Biochemist: The target is a DUF2190 family protein from a Rhodocyclaceae bacterium: MLTLHDIPGDHLAQIPVEPCLAATATVFVGTWYAPYKCKVTAVRFLPTLATTGNTTNTKNLNVILDDGTPAEIGNYDLPTGTNLVAGTPVALDVPAETAMAAGQCLRFEVEKVGTGVLVGAGTWLVTYVGG

The starting design is a 66-residue minibinder: QSLTYTVAVRRAGDRVAYPYLSDAERAKFSPAQLRQIRAARKEARKEGQKLKPGETRFRTVRLTDQ

Co-folded model of the target and the binder:
């Protein structure tokens, strides 16, 4: 019999995703299901490739909470002057805590704006705590 | 002619900042209207981060073809 035992402190989920080419239409690139009742405290994206932001032709990184009624809870836009740097995570603009029940999910969306921009492969990082 | 778009503003501890629009739903709007929706979503997200837990507001914007 396994004892129900939460690991103390923050937990980290890592969801690797394929590149999103400039011309690729808006798409969900990954999903994370909450393993138990928890609170998400951070969502980050760790790119493998640089992306130069552009206000007209770009991609937005969005995180969608799907608890039966999908809602966008955070984003990271790439306008001119805001870039992705290979190996440096960016933090999506999420609340300090987002409550989730077991089986609810986060969906990671790359939203095309204008003609888009390449967003290379990377890893979505979800920091969460039990409860 | 004038259309409206309403977005729910909620503290993210209550799960939603604003309703998600699928790509198919986005396709129903003109480019100008999508820019206005994106602006409203950005404001709703900022506003939602300032709300008290459990608090919900609605933000309605008038969409134009300009």
């Amino acid at each position: 019999m396994l004892t129900l035992h939460d690991i103390p402190g923050d937990h980290l989920a890592q969801i690797p995703v394929e590149p999103c080419l400039a011309a690729t239409a808006t798409v969900f690139v990954g999903t994370w299901y909450a393993p138990y009742k928890c609170k998400v405290t951070a969502v980050r994206f760790l790119p493998t490739l640089a992306t130069t932001g552009n206000t007209t032709n770009t991609k937005n990184l969005n995180v969608i909470l799907d608890d039966g009624t999908p809602a966008e809870i955070g984003n990271y836009d790439l306008p001119t002057g805001t870039n992705l740097v290979a190996g440096t995570p960016v933090a999506l603009d999420v609340p300090a805590e987002t409550a989730m029940a077991a089986g609810q999910c986060l969906r990671f969306e790359v939203e095309k704006v204008g003609t888009g921009v390449l967003v290379g492969a990377g890893t979505w990082l979800v920091t969460y705590v039990g409860g | 002619q004038s259309l409206t778009y309403t977005v729910a503003v909620r503290r993210a501890g209550d799960r939603v900042a604003y309703p998600y629009l699928s790509d198919a739903e986005r396709a129903k709007f003109s480019p100008a209207q999508l820019r206005q929706i994106r602006a409203a979503r950005k404001e709703a997200r900022k506003e939602g981060q300032k709300l008290k837990p459990g608090e919900t507001r609605f933000r309605t914007v008038r969409l134009t073809d300009q």

What does the site look like?

Structural biologist: Much of it lies on target strands, including A71 to N75, with loops contributing too. It mixes nonpolar residues such as F28, I64, L65 and P95 with acidic ones such as D67, E72, D93, E109 and E111. The starting binder has no reliable placement on the target. All the structures here are modeled, and the effects on binding are computed estimates that no experiment has checked.

Biochemist: Take Y to D at position 18, in the binder's second strand, with R to A at 38, in its second helix. What happens?

Structural biologist: Without a reliable pose, I can't assign partners to either original residue. The mutant is a predicted loss, so the start remains the working design. The mutant's placement is uncertain too, though removing a positive charge and adding a negative one may suit an acidic site poorly.

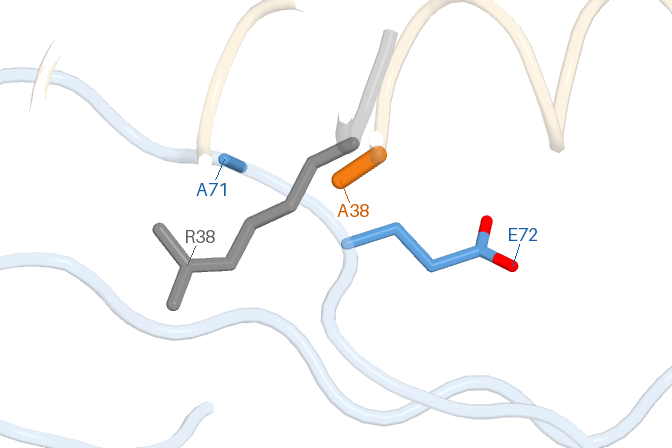
R to A at binder position 38 near target A71 and E72, with the old binder overlaid on the new pose; old side chains are gray, new ones orange and target residues blue. Only one of the repeated predictions is pictured each time, with dashes for its possible hydrogen bonds; the text follows the consensus of the predictions, so the two can differ.

Biochemist: What about Y to R at 18, Y to D at 20 in the following loop, and R to K at 38?

Structural biologist: Again the originals have no assignable contacts, and the result is a predicted loss. No dependable pose emerges. Lysine preserves the charge at 38, but that isn't enough in this combination.

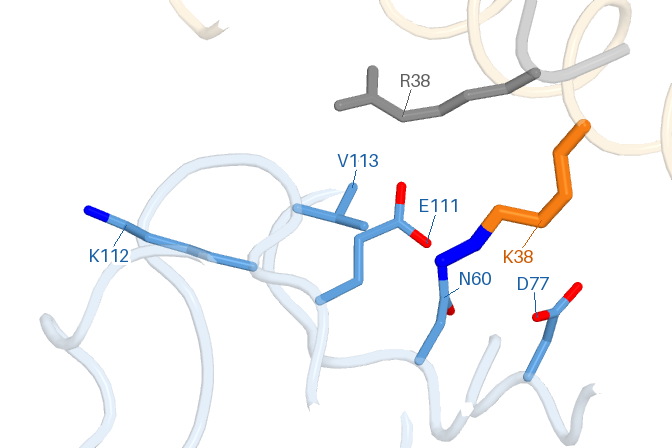
R to K at binder position 38, with target N60, D77 and E111.

Biochemist: And R to E at 15 and P to F at 19, both in the second strand, with R to H at 38?

Structural biologist: A predicted loss, with no trustworthy contacts before or after. One arginine becomes an acid and another a mostly neutral histidine, which could weaken attraction to the target.

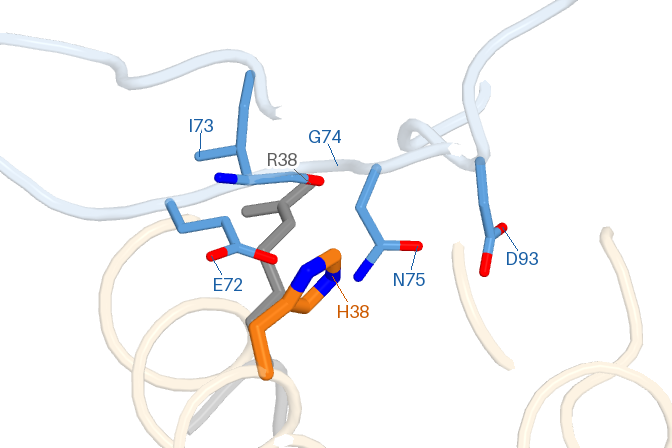
R to H at binder position 38 near target E72, N75 and D93, with the old binder overlaid on the new pose.

Biochemist: Suppose we have A to R at 17 in the second strand, Y to H at 20, and Q to H at 49 in the second helix.

Structural biologist: That gives a predicted loss, and the binder still has no settled position. Adding an arginine evidently doesn't guarantee a fit to this acidic surface.

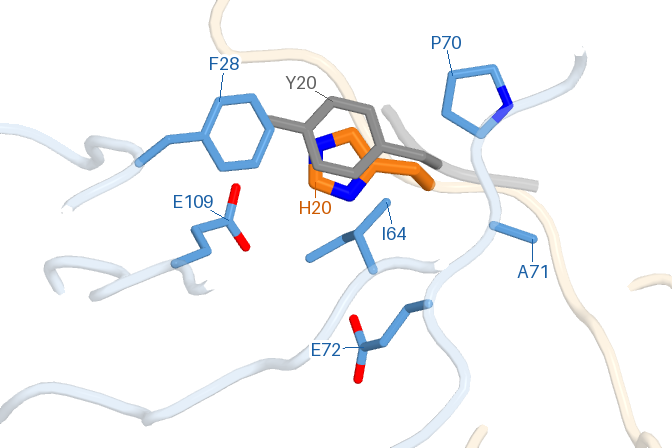
Y to H at binder position 20, with target F28, I64, P70 and E109.

Biochemist: How about P to A at 19, D to S at 23 in the first helix, and R to M at 38?

Structural biologist: The mutant shows a predicted loss. Methionine is long like arginine but cannot form a salt bridge; with both poses uncertain, I can't say whether that is the cause.

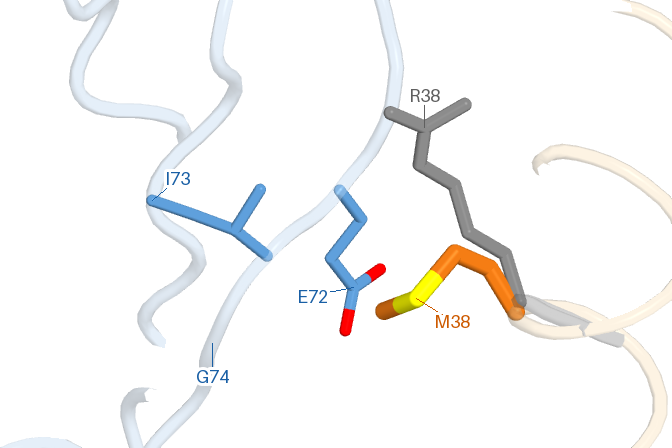
R to M at binder position 38 near target E72, I73 and G74, with the old binder overlaid on the new pose.

Biochemist: What of G to A at 13, in the loop between the first two strands, with Y to K at 20 and Q to V at 49?

Structural biologist: These bring a predicted loss and no credible docking. Lysine gives up an aromatic ring, and valine is a poor helix former, so either might contribute.

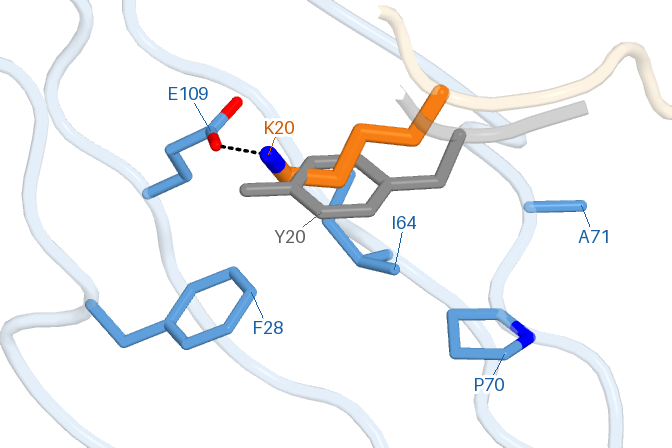
Y to K at binder position 20, with target F28, I64 and E109.

Biochemist: Consider R to G at 26 in the first helix and R to H at 45 in the second.

Structural biologist: The pair yields a predicted loss. I have no firm contacts to compare, but both substitutions remove positive charge, and glycine may loosen its helix.

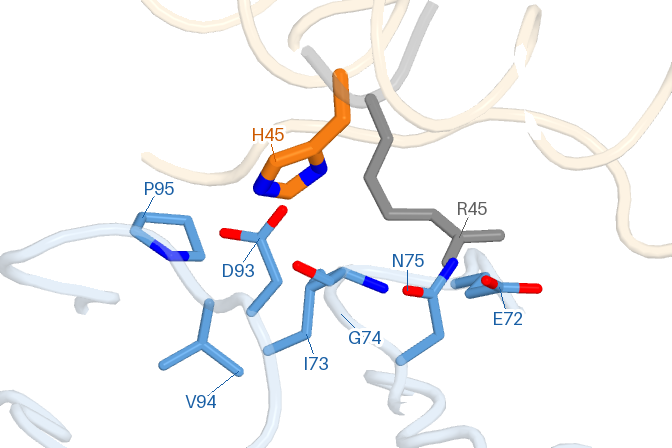
R to H at binder position 45, with target E72, I73, G74 and D93.

Biochemist: And A to V at 12, in the first strand, with Y to I at 20?

Structural biologist: There is a predicted loss, and the placement remains unresolved. Both new side chains are branched and nonpolar, but no dependable contacts explain the result.

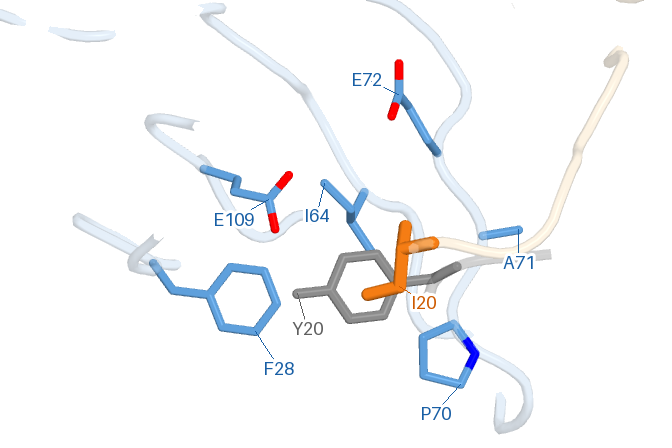
Y to I at binder position 20, with target F28, I64 and P70.

Biochemist: What happens with A to L at 12, Y to H at 18 and R to Y at 38?

Structural biologist: Together they make a predicted loss, without a convincing pose. Tyrosine can donate a hydrogen bond but lacks arginine's charge, which is one possible factor.

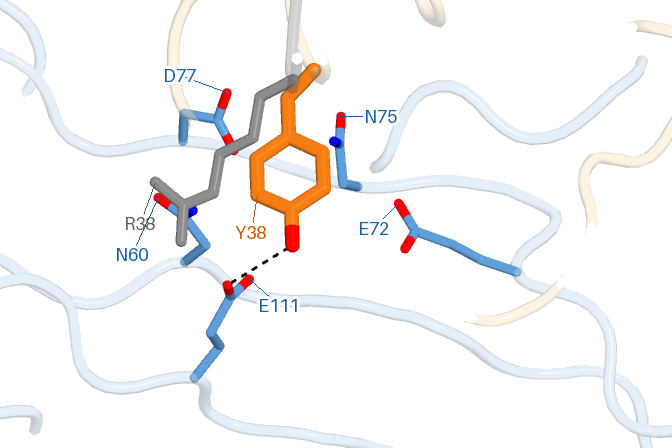
R to Y at binder position 38 near target E72, N75 and E111, with the old binder overlaid on the new pose.

Biochemist: Take Y to L at 20 with R to Q at 26.

Structural biologist: This is a predicted loss as well. The mutant gives up a ring, a hydroxyl and a charge, and its uncertain placement leaves their roles open.

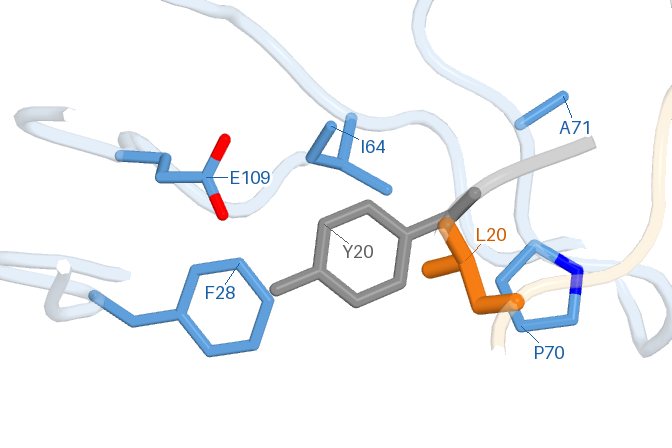
Y to L at binder position 20, with target F28, I64, P70 and E109.

Biochemist: What about A to Q at 12, D to N at 23 and R to E at 26?

Structural biologist: The outcome is a predicted loss. Reversing the charge at 26 could repel the target's acids, although there is no reliable pose to confirm it.

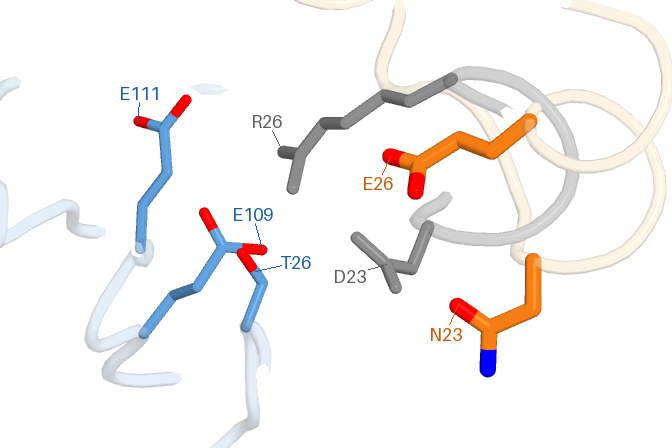
R to E at binder position 26 and D to N at 23, with target T26, E109 and E111.

Biochemist: And R to A at 15, Y to G at 20, and R to S at 41 in the second helix?

Structural biologist: They produce a predicted loss, leaving the start as the working design. Its contacts and the mutant's are both uncertain, but shrinking three large side chains plausibly leaves less to bind with.

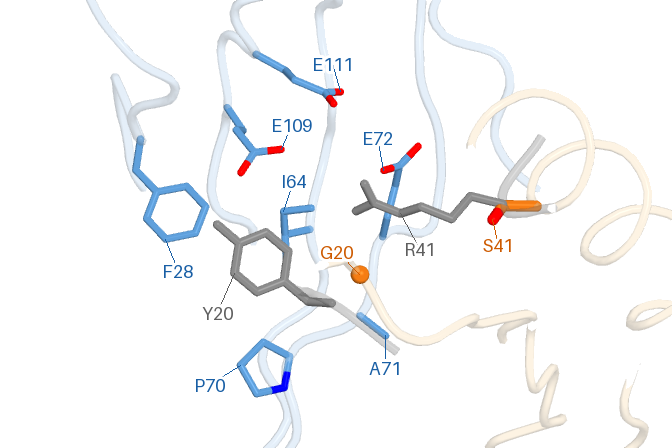
Y to G at binder position 20 and R to S at 41, with target F28, I64, E72 and E109.

Biochemist: How does G to E at 13 fare with Q to G at 49?

Structural biologist: Neither original has an assignable partner. The mutant is a large predicted gain and becomes the working design. It now has a defined pose, yet neither E13 nor G49 keeps a steady contact with the target. The effect may be indirect, through the binder's shape, and I can't divide the credit between them.

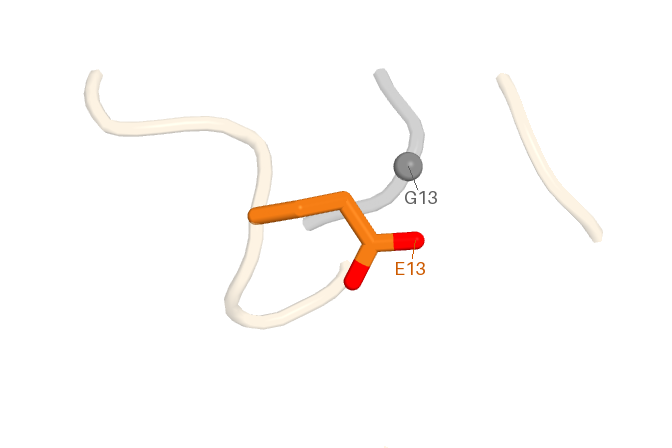
G to E at binder position 13, with the old binder overlaid on the new pose and no target residue near enough to draw.

Biochemist: From there, what about E to N at 13 and D to G at 14, in the same loop?

Structural biologist: Neither old residue consistently touches the target. The pair causes a large predicted loss and is dropped. N13 only grazes target D67, and G14 finds no stable partner. Binder R11 and R41 gain salt bridges to target D67 and E72 respectively, but binder Y20 loses its backbone hydrogen bond to target P70. Perhaps the altered loop shifts the neighboring strand; the extra salt bridges don't make up for the change.

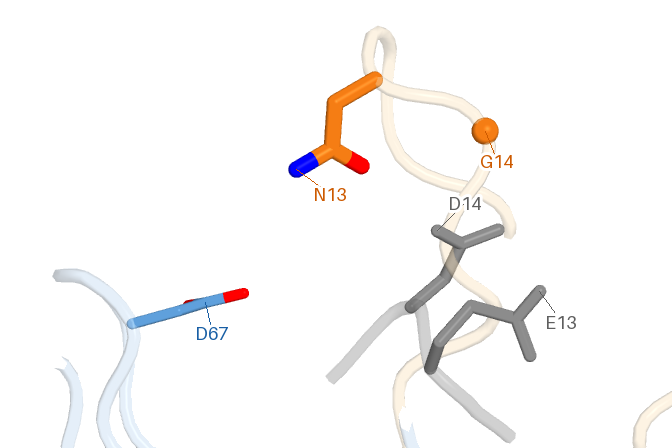
E to N at binder position 13 and D to G at 14, near target D67, with the old binder overlaid on the new pose.

Biochemist: Consider P to D at 19 and R to Q at 38.

Structural biologist: P19 brushes target P70, A71 and E72, while R38 forms salt bridges with target E72 and E111 and rests against N75. Replacing them brings a large predicted loss, so both stay. The mutant no longer has a reliable pose. A likely reason is that it removes a positive partner for E72 while placing an acid nearby, though the two effects aren't separated.

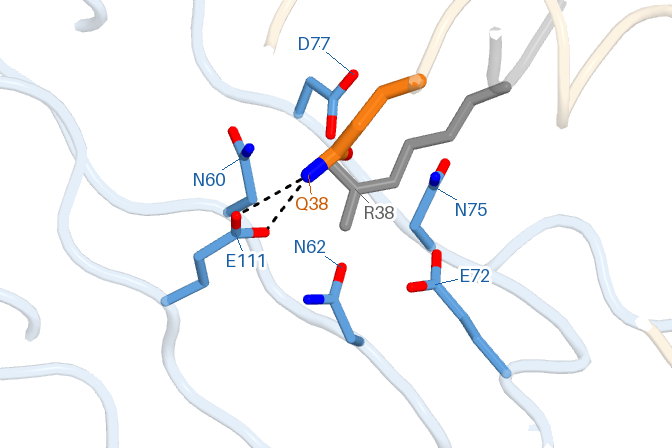
R to Q at binder position 38, with target E72, N75 and E111.

Biochemist: What about D to G at 14, Y to Q at 18 and P to A at 19?

Structural biologist: D14 has no lasting contact, Y18 makes a backbone hydrogen bond with target E72, and P19 lightly touches target P70 to E72. The result is a predicted gain, and all three enter the working design.

Q18 keeps the backbone bond, A19 keeps the light contact, and G14 adds a backbone hydrogen bond with target A99. Binder R15 now packs against target T98 and hydrogen-bonds to Q104, while binder V16 meets target P95. Some helix contacts disappear: binder D23 loses its hydrogen bond to target T26, R26 its salt bridge to E72, and P31 its packing on V113.

Glycine's flexibility and the removal of proline may let the strand lie better against the target. The substitution at 14 also appeared in a large predicted loss, so it cannot take the credit alone.

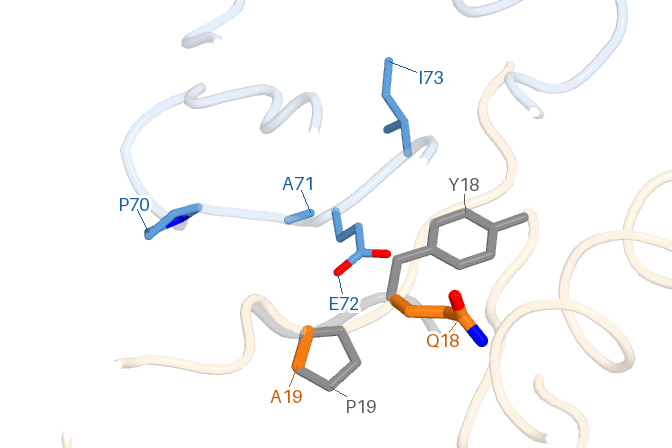
Y to Q at binder position 18 and P to A at 19, with target P70, A71, E72 and I73.

Biochemist: And Q to E at 18 with R to M at 26?

Structural biologist: Q18 bonds to target E72 through the backbone. R26 forms salt bridges with target E109 and E111 and packs against the latter. This mutant suffers a large predicted loss and isn't kept. Its pose becomes uncertain, probably because methionine cannot pair with those acids, because E18 brings negative charge near E72, or both.

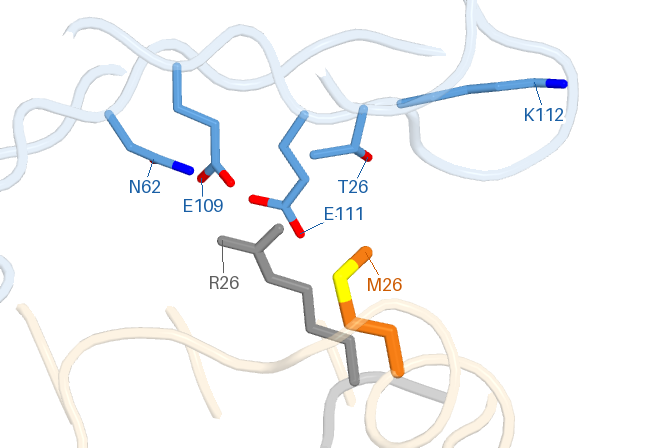
R to M at binder position 26 near target T26, E109 and E111, with the mutant overlaid on the earlier design's pose.

Biochemist: Take S to E at 2 and D to N at 65, near the binder's ends, with E to N at 13.

Structural biologist: S2 and D65 have no regular partners, but E13 now sits close to the like charge of target D67. Predicted binding is essentially unchanged, and the working design stands. The new terminal residues make no steady contacts, and N13 just grazes target A99. Relieving the repulsion sounds helpful, but this combination shows no net benefit.

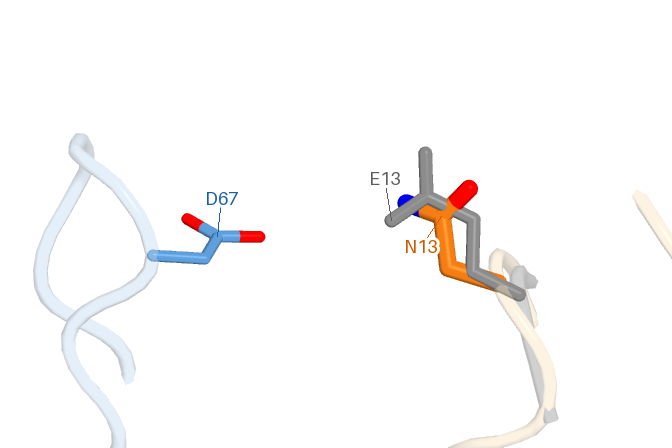
E to N at binder position 13, with target D67.

Biochemist: What about T to R at 6 in the first strand, E to N at 13, and G to A at 49?

Structural biologist: T6 and G49 lack persistent target contacts, and E13 lies near target D67. Here there is a predicted gain, and the substitutions are kept. N13 skims target A99, while R6 and A49 have no steady partners. Binder R15 loses its hydrogen bond to target Q104, Y20 its backbone bond to P70, and D23 its packing on T26.

The contacts therefore explain little. Alanine may stabilize the helix, and the more positive overall charge may suit the target. N13 has now accompanied a loss, a tie and a gain, so any benefit from it seems to depend on context.

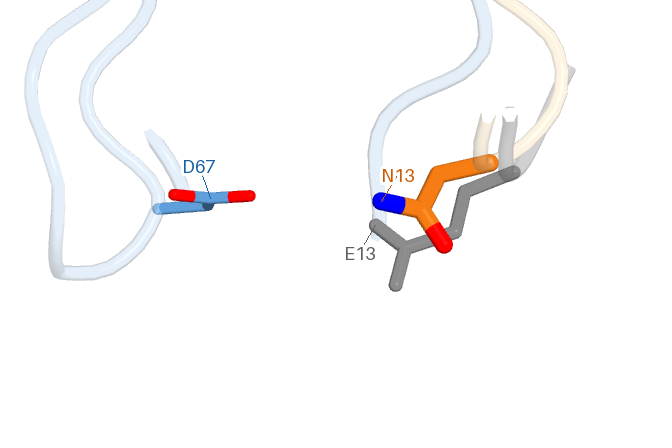
E to N at binder position 13, shown alongside target D67.

Biochemist: Which design comes out best overall?

Structural biologist: That last mutant, with a confidently modeled interface and a large predicted gain over the start. It carries R6, N13, G14, Q18, A19 and A49: QSLTYRVAVRRANGRVAQAYLSDAERAKFSPAQLRQIRAARKEARKEGAKLKPGETRFRTVRLTDQ

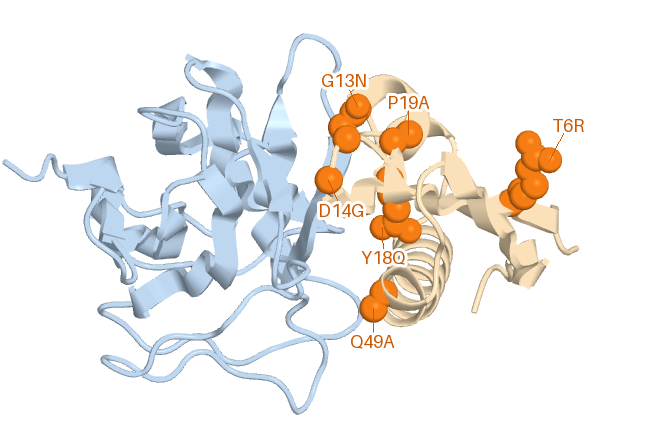
The final complex, with the target in pale blue, the binder in pale orange and side chains that differ from the start as orange spheres.

Biochemist: So what does this target want from a binder?

Structural biologist: The predictions favor positive side chains facing its acids. Binder R26 pairs with target E109 and E111, R38 with E72 and E111, R41 with E72, K42 with D93, R45 with E72 and D93, and R15 with D67.

They also favor backbone pairing, from binder G14 to target A99 and binder Q18 to target E72, with a flexible residue at 14 and a small one at 19 in the best combination. Packing completes the interface. The ring of binder Y20 lies against target F28, I64, P70 and E109, and the residue also hydrogen-bonds to E109. Binder R15 packs on target L65 and T98, V16 on P95, P31 on V113, and R35 on T55.

The predictions argue against acids at binder positions 18 and 19, and against replacing Y20, R26 or R38. Every such mutant is a predicted loss, though each carries other substitutions and many are compared without a reliable pose. What they favor is a strand that pairs with the target's backbone, an aromatic residue on the nonpolar patch, and helices that offer long, positive side chains to the acids.